# Side-chain changes in a minibinder against a Paraburkholderia HxlR-type protein

The target is an HTH hxlR-type domain-containing protein from Paraburkholderia.

Target sequence: MLEQVISPDVDACRVLLDQLADKWTFTVFLALRDQPLRFNELKRRVRGITQKALTQSLRRLERNGMVSRRIVETAPPGVEYSVSEIGKSMSEPLSVLAEWAARQLPFILAAQAQFDSRPESVAHADTAHLSECDTLTARGHL

Starting binder: NSKVEAYLNARKELIEKLKNDPNLTVEEAYELGMKVLYAFEDLADTDYDVSPEIDEELSRLMDEMDRLEEEFYKRAAQ

Predicted structure:
């Protein structure tokens, strides 16, 4: 009865992220959002991606039904990738997440810089004997 | 890596033919292109890695191939 502490929706999200969330996969997916693209064009549009990382991202998206691969019958033939019909339903949630991320990234980076500017040995010692928040957190199980 | 080499060689062969063979037929270009595609699929099924130098060479070859493909397609479509 109380074995599941996470709703089915949150658990489904965890399963999806386990399959799709890596450094490049959502960026590659969002690059395909508006039009089919060939591999070379994707590599040019996703700044800094290697061919291995792009290959792995596309295979992961294809395996999960989010992207379709089509042979274009030119001579020589081309290969196009596009968002599948099922994948279209993921475009809007990811676009909303990407827009949120773009707005928040400066604040996130500022928080990282502030955290990273603490001397690590001094921060551990100070935290061990100074922080009321650490004490409350340690006793929060009460 | 022999699969990385096979892929590079297949791309170089297609580029050489597109650039230097005025008698290259539509059928021959298609066959060479499928060879590139099959070599890529073989490589993609592995956990391969390439040096930054090879990755950059692949990018240059891909850009050159896009230009040559466009020219060949225009000629073949006439």
């Amino acid at each position: 009865m109380l074995e599941q502490v996470i709703s089915p929706d949150v658990d489904a999200c965890r399963v999806l992220l386990d399959q799709l969330a890596d450094k490049w996969t959502f960026t590659v997916f969002l690059a395909l959002r508006d039009q089919p693209l060939r591999f070379n064009e994707l590599k040019r549009r996703v700044r800094g991606i290697t061919q291995k990382a792009l290959t792995q991202s596309l295979r992961r998206l294809e395996r999960n039904g989010m992207v379709s691969r089509r042979i274009v019958e030119t001579a020589p033939p081309g290969v196009e990738y596009s968002v599948s019909e099922i994948g279209k339903s993921m475009s809007e949630p990811l676009s909303v997440l990407a827009e949120w991320a773009a707005r928040q990234l400066p604040f996130i980076l500022a928080a990282q810089a502030q955290f990273d500017s603490r001397p690590e040995s001094v921060a551990h010692a100070d935290t061990a004997h100074l922080s009321e928040c650490d004490t409350l957190t340690a006793r929060g199980h009460l | 890596n022999s699969k990385v080499e096979a892929y590079l060689n297949a791309r170089k062969e297609l580029i050489e033919k597109l650039k230097n063979d005025p008698n290259l037929t539509v059928e021959e270009a298609y066959e060479l292109g499928m060879k590139v595609l099959y070599a890529f699929e073989d490589l993609a099924d592995t956990d391969y890695d390439v040096s930054p130098e090879i990755d950059e060479e692949l990018s240059r070859l891909m850009d050159e191939m896009d230009r040559l493909e466009e020219e060949f397609y225009k000629r073949a479509a006439q």

None of these binders has been made or tested, so all structures and binding effects are predictions.

## Met34 to Leu

Introducing Met34 to Leu into the binder leaves its predicted affinity about the same. Either side chain, in helix 2, rests against target Pro77, which suggests that this nonpolar contact tolerates some variation in shape. Binder Asp47 loses a hydrogen bond to target Gln56 at no evident cost. The starting design remains the incumbent.

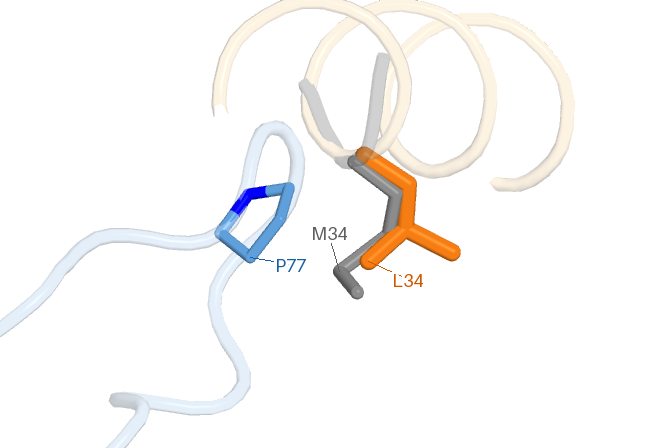
Met34 to Leu beside target Pro77, with the old side chain gray, the new one orange and the target blue. Only one of the repeated predictions is pictured each time, with dashes for its possible hydrogen bonds; some don't hold up in repeat predictions, and the text doesn't count them.

## Met65 to Lys and Phe72 to Tyr

The variant combining Met65 to Lys with Phe72 to Tyr is predicted to be a worse binder than the incumbent. Both positions lie in helix 3, where Met65 has no stable target contact and Phe72 only grazes target Ala75. The variant cannot be placed reliably on the target, so contacts cannot explain the loss. The pair is dropped.

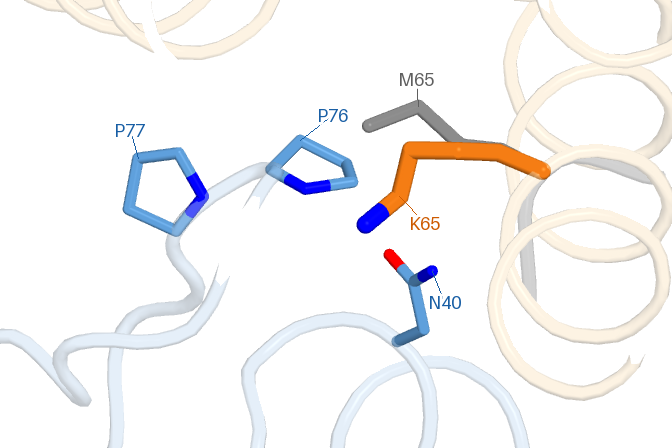
Met65 to Lys, shown with target Asn40, Pro76 and Pro77.

## Phe72 to Tyr

What Phe72 to Tyr produces alone is essentially unaltered predicted binding. Tyrosine brushes target Ala75 as lightly as phenylalanine does. That points to Lys65, alone or in combination, as the trouble in the previous variant. The incumbent stays.

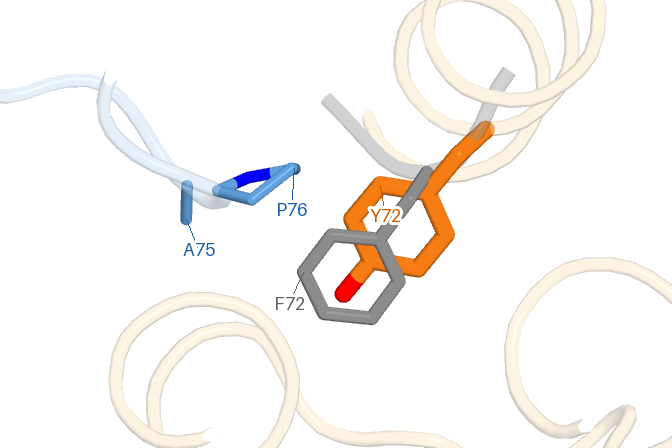
Phe72 to Tyr near target Ala75 and Pro76.

## Ala29 to Trp and Tyr30 to Lys

Checked in silico, Ala29 to Trp with Tyr30 to Lys looks like a downgrade. In helix 2, Trp29 keeps alanine's contact with target Ala75 and adds Pro76. Lys30 touches target Glu73, but lacks tyrosine's hydrogen bond to it and its packing against target Pro77.

Farther off, binder Asp49 replaces Asp47 as the salt-bridge partner of target Lys52, and binder Tyr48 loses its hydrogen bond to target Thr55. Neither change can be blamed separately, and neither is kept.

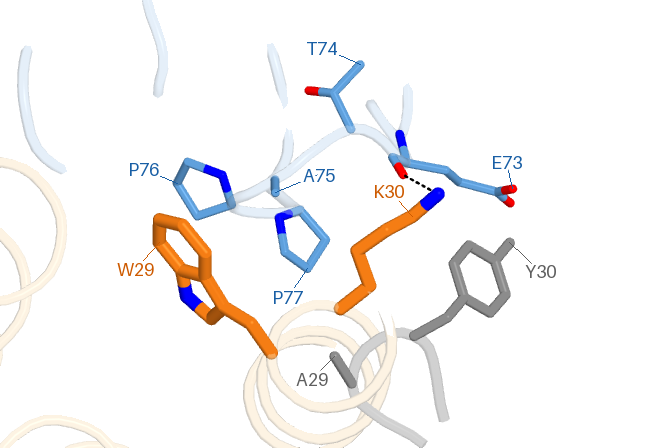
Ala29 to Trp and Tyr30 to Lys along target Glu73 through Pro77.

## Arg11 to Glu

With Arg11 to Glu, the binder is expected to bind about as tightly. This helix 1 arginine only just reaches target Asn40, and glutamate makes no lasting contact, so the position is probably too peripheral for its charge to matter much. Binder Tyr7, Asp47 and Tyr48 lose hydrogen bonds to the target without an apparent penalty. Arg11 stays.

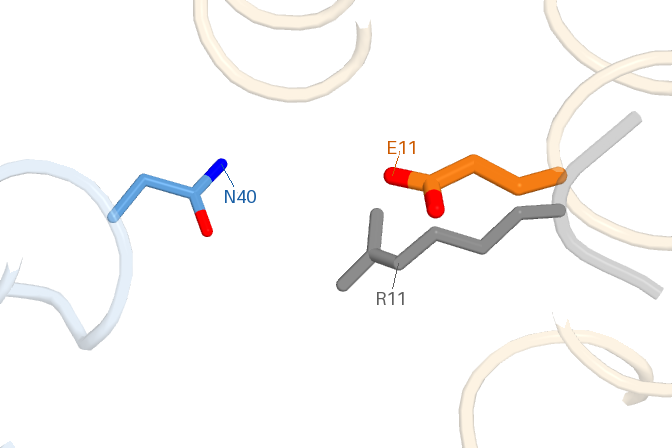
Arg11 to Glu near target Asn40.

## Leu37 to Val

If the binder takes on Leu37 to Val, its engagement with the target is predicted to improve. From helix 2, both residues pack against Ile71 and Val79 on the target's strands. Elsewhere, binder Asp49 gains a salt bridge to target Lys52, while binder Tyr7 loses its hydrogen bond to target Gln51.

The shorter side chain may let the helix settle more comfortably on this hydrophobic patch, though its unchanged partners do not establish that. This variant becomes the incumbent.

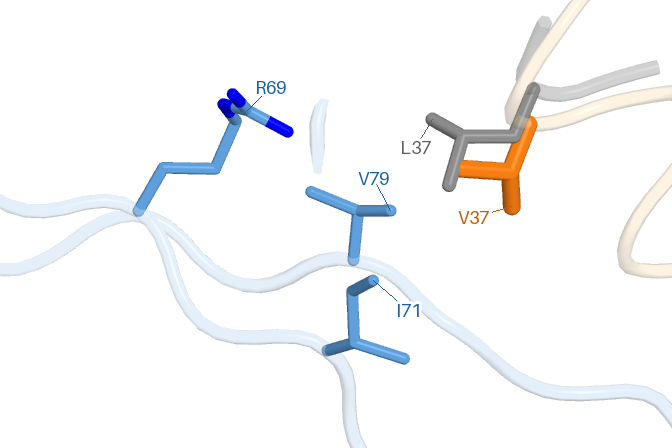
Leu37 to Val facing target Arg69, Ile71 and Val79.

## Ser59 to Leu

Introducing Ser59 to Leu sharply decreases predicted affinity. The serine, in helix 3, hydrogen-bonds to target Lys43, whereas leucine hardly meets it. A charged amine loses a polar partner and gets a bulky hydrocarbon neighbor instead, which plausibly accounts for the damage. Ser59 is retained.

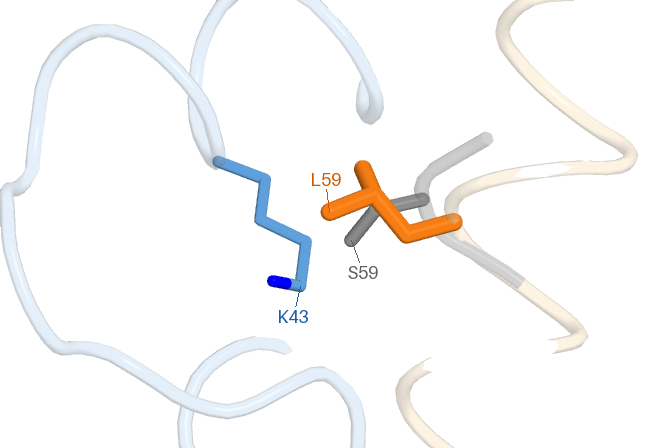
Ser59 to Leu beside target Lys43.

## Val26 to Ile

The Val26 to Ile variant is modelled as about as good a binder as the incumbent. Both helix 2 residues lean on target Ala75, so the extra carbon finds no new partner. Binder Tyr73 also slips away from target Thr74. The change is not carried forward.

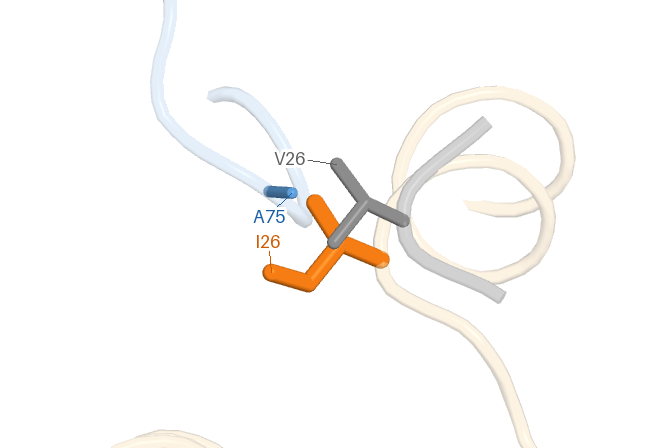
Val26 to Ile beside target Ala75.

## Asp49 to Asn

What Asp49 to Asn produces is weaker predicted binding. In the incumbent, this aspartate in the loop between helices 2 and 3 lies against target Lys52 and forms a salt bridge with it. Asparagine keeps the packing and offers a hydrogen bond instead. Since the two are nearly the same size, the missing charge is the likely cause, and Asp49 stays.

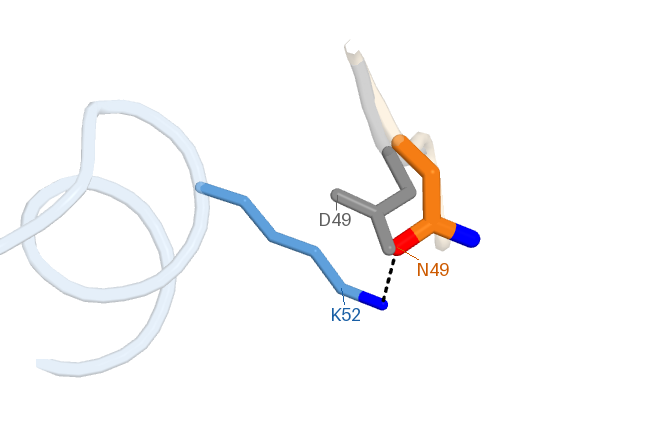
Asp49 to Asn beside target Lys52.

## Asp49 to Met

In silico, Asp49 to Met looks like a major downgrade. Methionine cannot form the salt bridge and makes only glancing contact with target Lys52. Next door, binder Tyr48 trades its hydrogen bond to the backbone of target Gln51 for one from its own backbone to Lys52. Losing both charge and packing may explain the larger penalty. The incumbent holds.

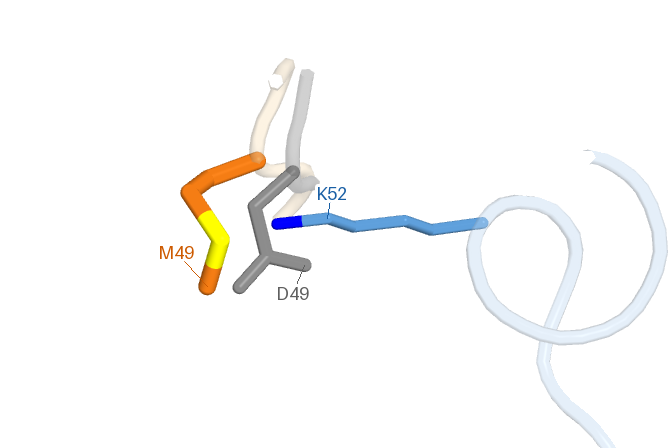
Asp49 to Met beside target Lys52.

## Asp49 to Leu

With Asp49 to Leu, the binder is expected to bind less tightly. Leucine gives up the salt bridge but still packs against target Lys52, and binder Tyr48 makes the same trade as with methionine.

All three neutral replacements fall short, and the two that keep the packing suffer less. The reasonable inference is that charge and fit both count here, so aspartate remains.

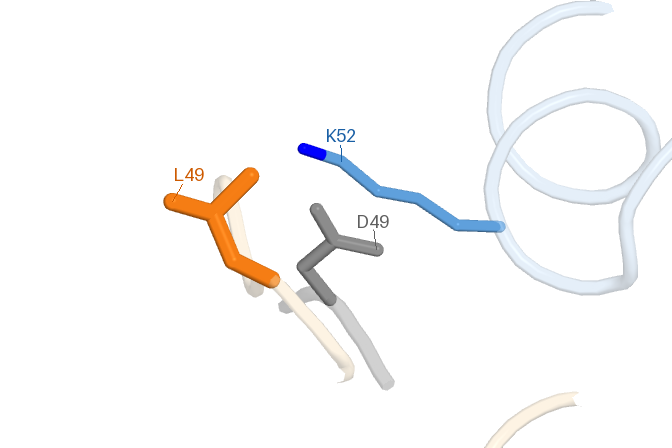
Asp49 to Leu beside target Lys52.

## Glu69 to Ala

If the binder takes on Glu69 to Ala, its computed engagement with the target is enhanced. Alanine keeps this helix 3 position against target Pro76 but gives up a salt bridge to target Arg38. The bridges from binder Asp49 to target Lys52 and from binder Asp66 to target Arg44 also disappear.

These contacts do not explain the gain, and they caution against treating any salt bridge as indispensable. Alanine favors helices and may be an easier neighbor for a nonpolar proline ring. The new incumbent carries Val37 and Ala69.

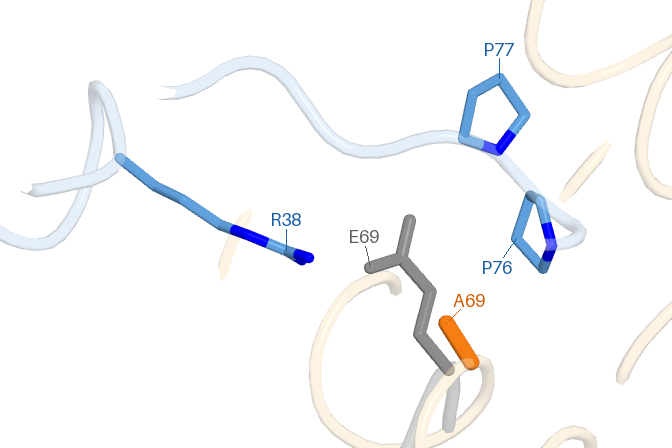
Glu69 to Ala with target Arg38, Pro76 and Pro77.

## Tyr48 to Glu and Asp55 to Thr

Introducing Tyr48 to Glu together with Asp55 to Thr greatly decreases predicted affinity. In the incumbent, the loop's Tyr48 lies against target Lys52 and hydrogen-bonds to target Thr55, while Asp55 in helix 3 pairs with target Lys43. Both also hydrogen-bond to the backbone of target Gln51.

No trustworthy bound arrangement emerges for the variant. Disrupting this network is a plausible cause, but the two changes cannot be separated, and both are discarded.

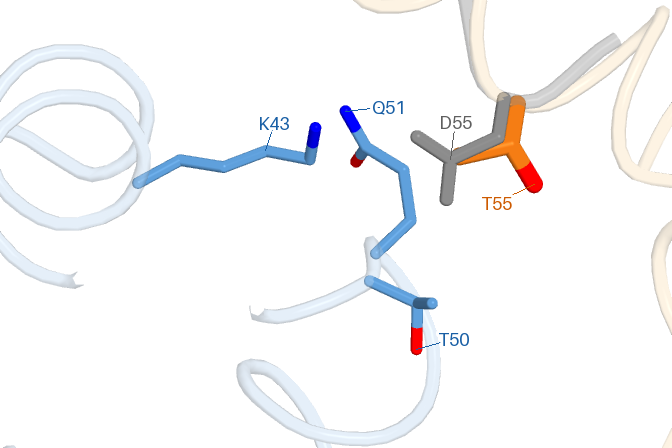
Asp55 to Thr with target Lys43, Thr50 and Gln51, the variant overlaid on the earlier design's pose.

## Tyr30 to Asn

The Tyr30 to Asn variant is predicted to bind about as well as the incumbent. Tyrosine's hydrogen bond to target Glu73 and packing against Pro77 give way to faint contacts with target Thr74, Ala75 and Pro77.

The binder shifts, bringing its Met34 against target Glu73 and its Val37 against target Ile71 and Pro77, while its Asp45 loses a salt bridge to target Arg59. Gains and losses may roughly cancel. Tyr30 stays.

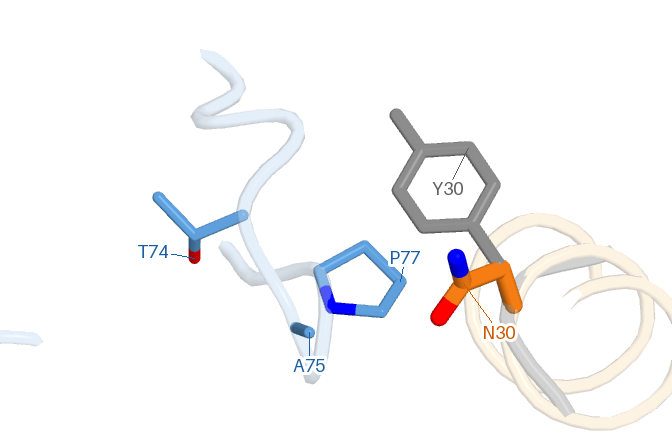
Tyr30 to Asn with target Thr74, Ala75 and Pro77, the old binder overlaid on the new pose.

## Leu58 to Thr

What Leu58 to Thr produces is much weaker predicted binding. Both helix 3 residues touch target Gln51, but with threonine, binder Tyr48 loses its hydrogen bond to that residue's backbone and binder Asp55 stops packing against it. Leucine may brace this cluster in a way that a smaller, less helix-friendly residue cannot. The change is dropped.

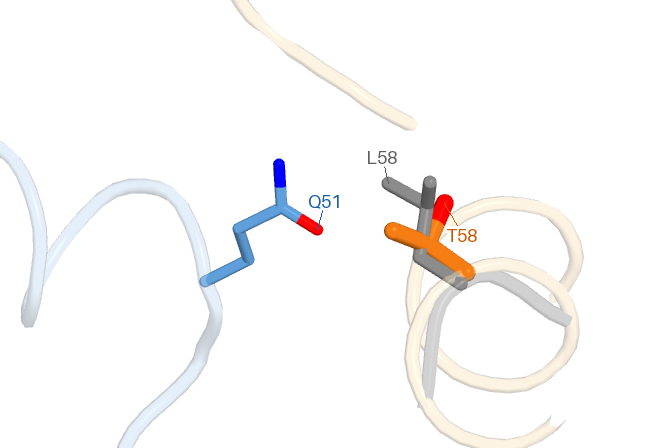
Leu58 to Thr beside target Gln51.

## Asp55 to Glu

Checked computationally, Asp55 to Glu looks like a severe downgrade. Glutamate keeps the contacts with target Thr50 and Gln51 but loses the salt bridge to target Lys43. Binder Tyr48 also loses its bond to the Gln51 backbone and its packing against target Thr55, and new polar contacts from binder Tyr7 and Asp49 do not compensate. With charge unchanged, the extra length is the likely problem. Asp55 stays.

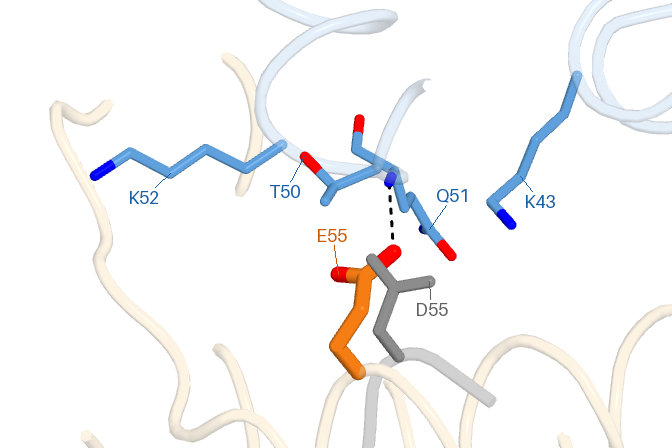
Asp55 to Glu among target Lys43, Thr50, Gln51 and Lys52.

## Val37 to Ala

With Val37 to Ala, the binder is expected to bind about as tightly. The incumbent's valine touches target Val79, whereas alanine meets target Ile71 and Gly78 as the binder repositions. Binder Tyr38 and Phe40 move onto target Ile71 and Val79 respectively, perhaps making up for the smaller side chain. Val37 is kept.

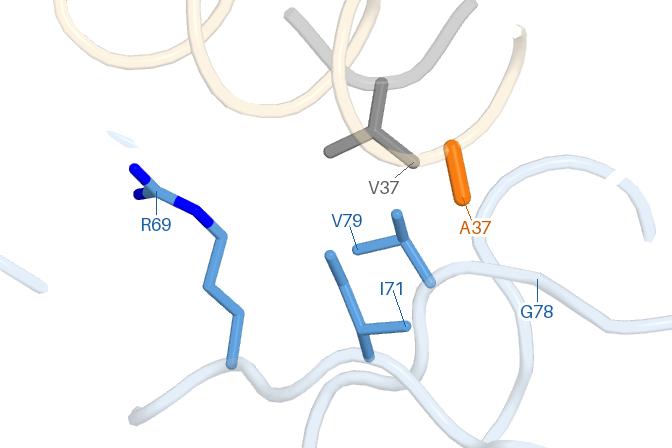
Val37 to Ala with target Arg69, Ile71, Gly78 and Val79.

## Gly33 to Trp and Glu41 to Val

If the binder takes on Gly33 to Trp and Glu41 to Val, its engagement is predicted to strengthen. Glycine scarcely reaches target Pro76 and Pro77, while tryptophan packs against both, a pairing that suits aromatic rings. Farther along helix 2, Val41 exchanges glutamate's salt bridge to target Arg69 for nonpolar contact with target Ile71.

The binder shifts, and its Val37 and Tyr38 also gain Ile71, though its Leu14 leaves target Pro76. Better hydrophobic coverage is a plausible reason for the gain, but neither change can take the credit alone. Both are kept.

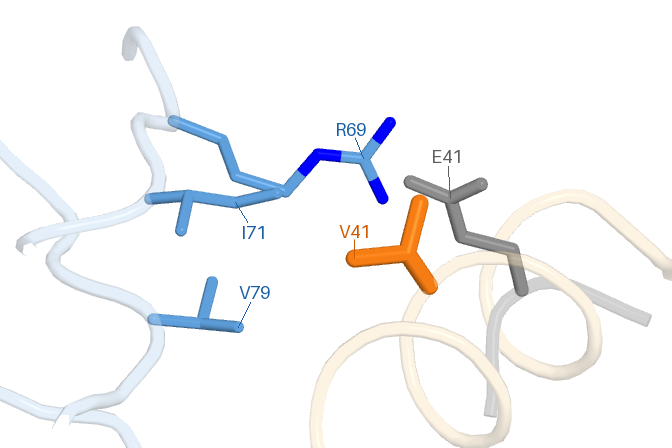
Glu41 to Val with target Arg69, Ile71 and Val79.

## What the predictions favor for this target

The best design carries Gly33 to Trp, Leu37 to Val, Glu41 to Val and Glu69 to Ala. It is predicted to bind far better than the start, with a confidently modelled interface.

Final binder: NSKVEAYLNARKELIEKLKNDPNLTVEEAYELWMKVVYAFVDLADTDYDVSPEIDEELSRLMDEMDRLAEEFYKRAAQ

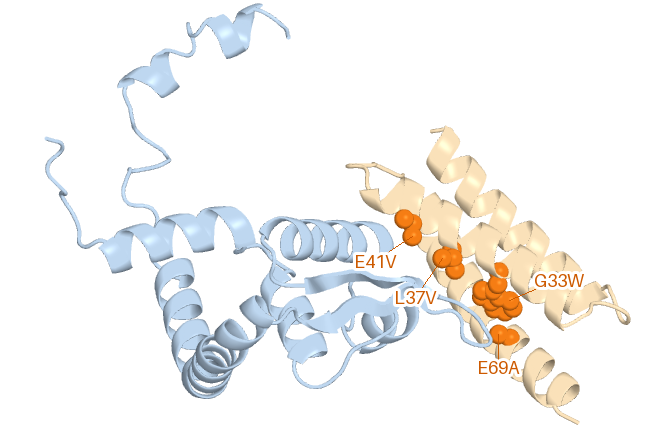
The final complex, with the target pale blue, the binder pale orange and side chains that differ from the start as orange spheres.

Over the target's strands and proline loop, the predictions favor nonpolar packing. Binder Trp33 and Ala69 meet the prolines, while Val37, Tyr38 and Val41 gather around target Ile71, and binder Phe40 covers target Phe39 and Val79. Position 37 seems to prefer a compact side chain, and binder positions 11, 26, 34 and 72 tolerate the single changes tried.

Against the target's helices, they favor precisely sized, mostly polar partners: binder Asp49 for target Lys52, Asp55 for the backbone at target Gln51, and Ser59 for target Lys43, with binder Tyr48 and Leu58 packed alongside. Binder Asp63 and Asp66 pair with target Arg44, although no variant tests them.

The changes to avoid are neutralizing binder Asp49, lengthening Asp55, shrinking Leu58 to threonine and putting leucine at 59. The paired changes at 29 and 30, 48 and 55, and 65 and 72 are also predicted to weaken binding.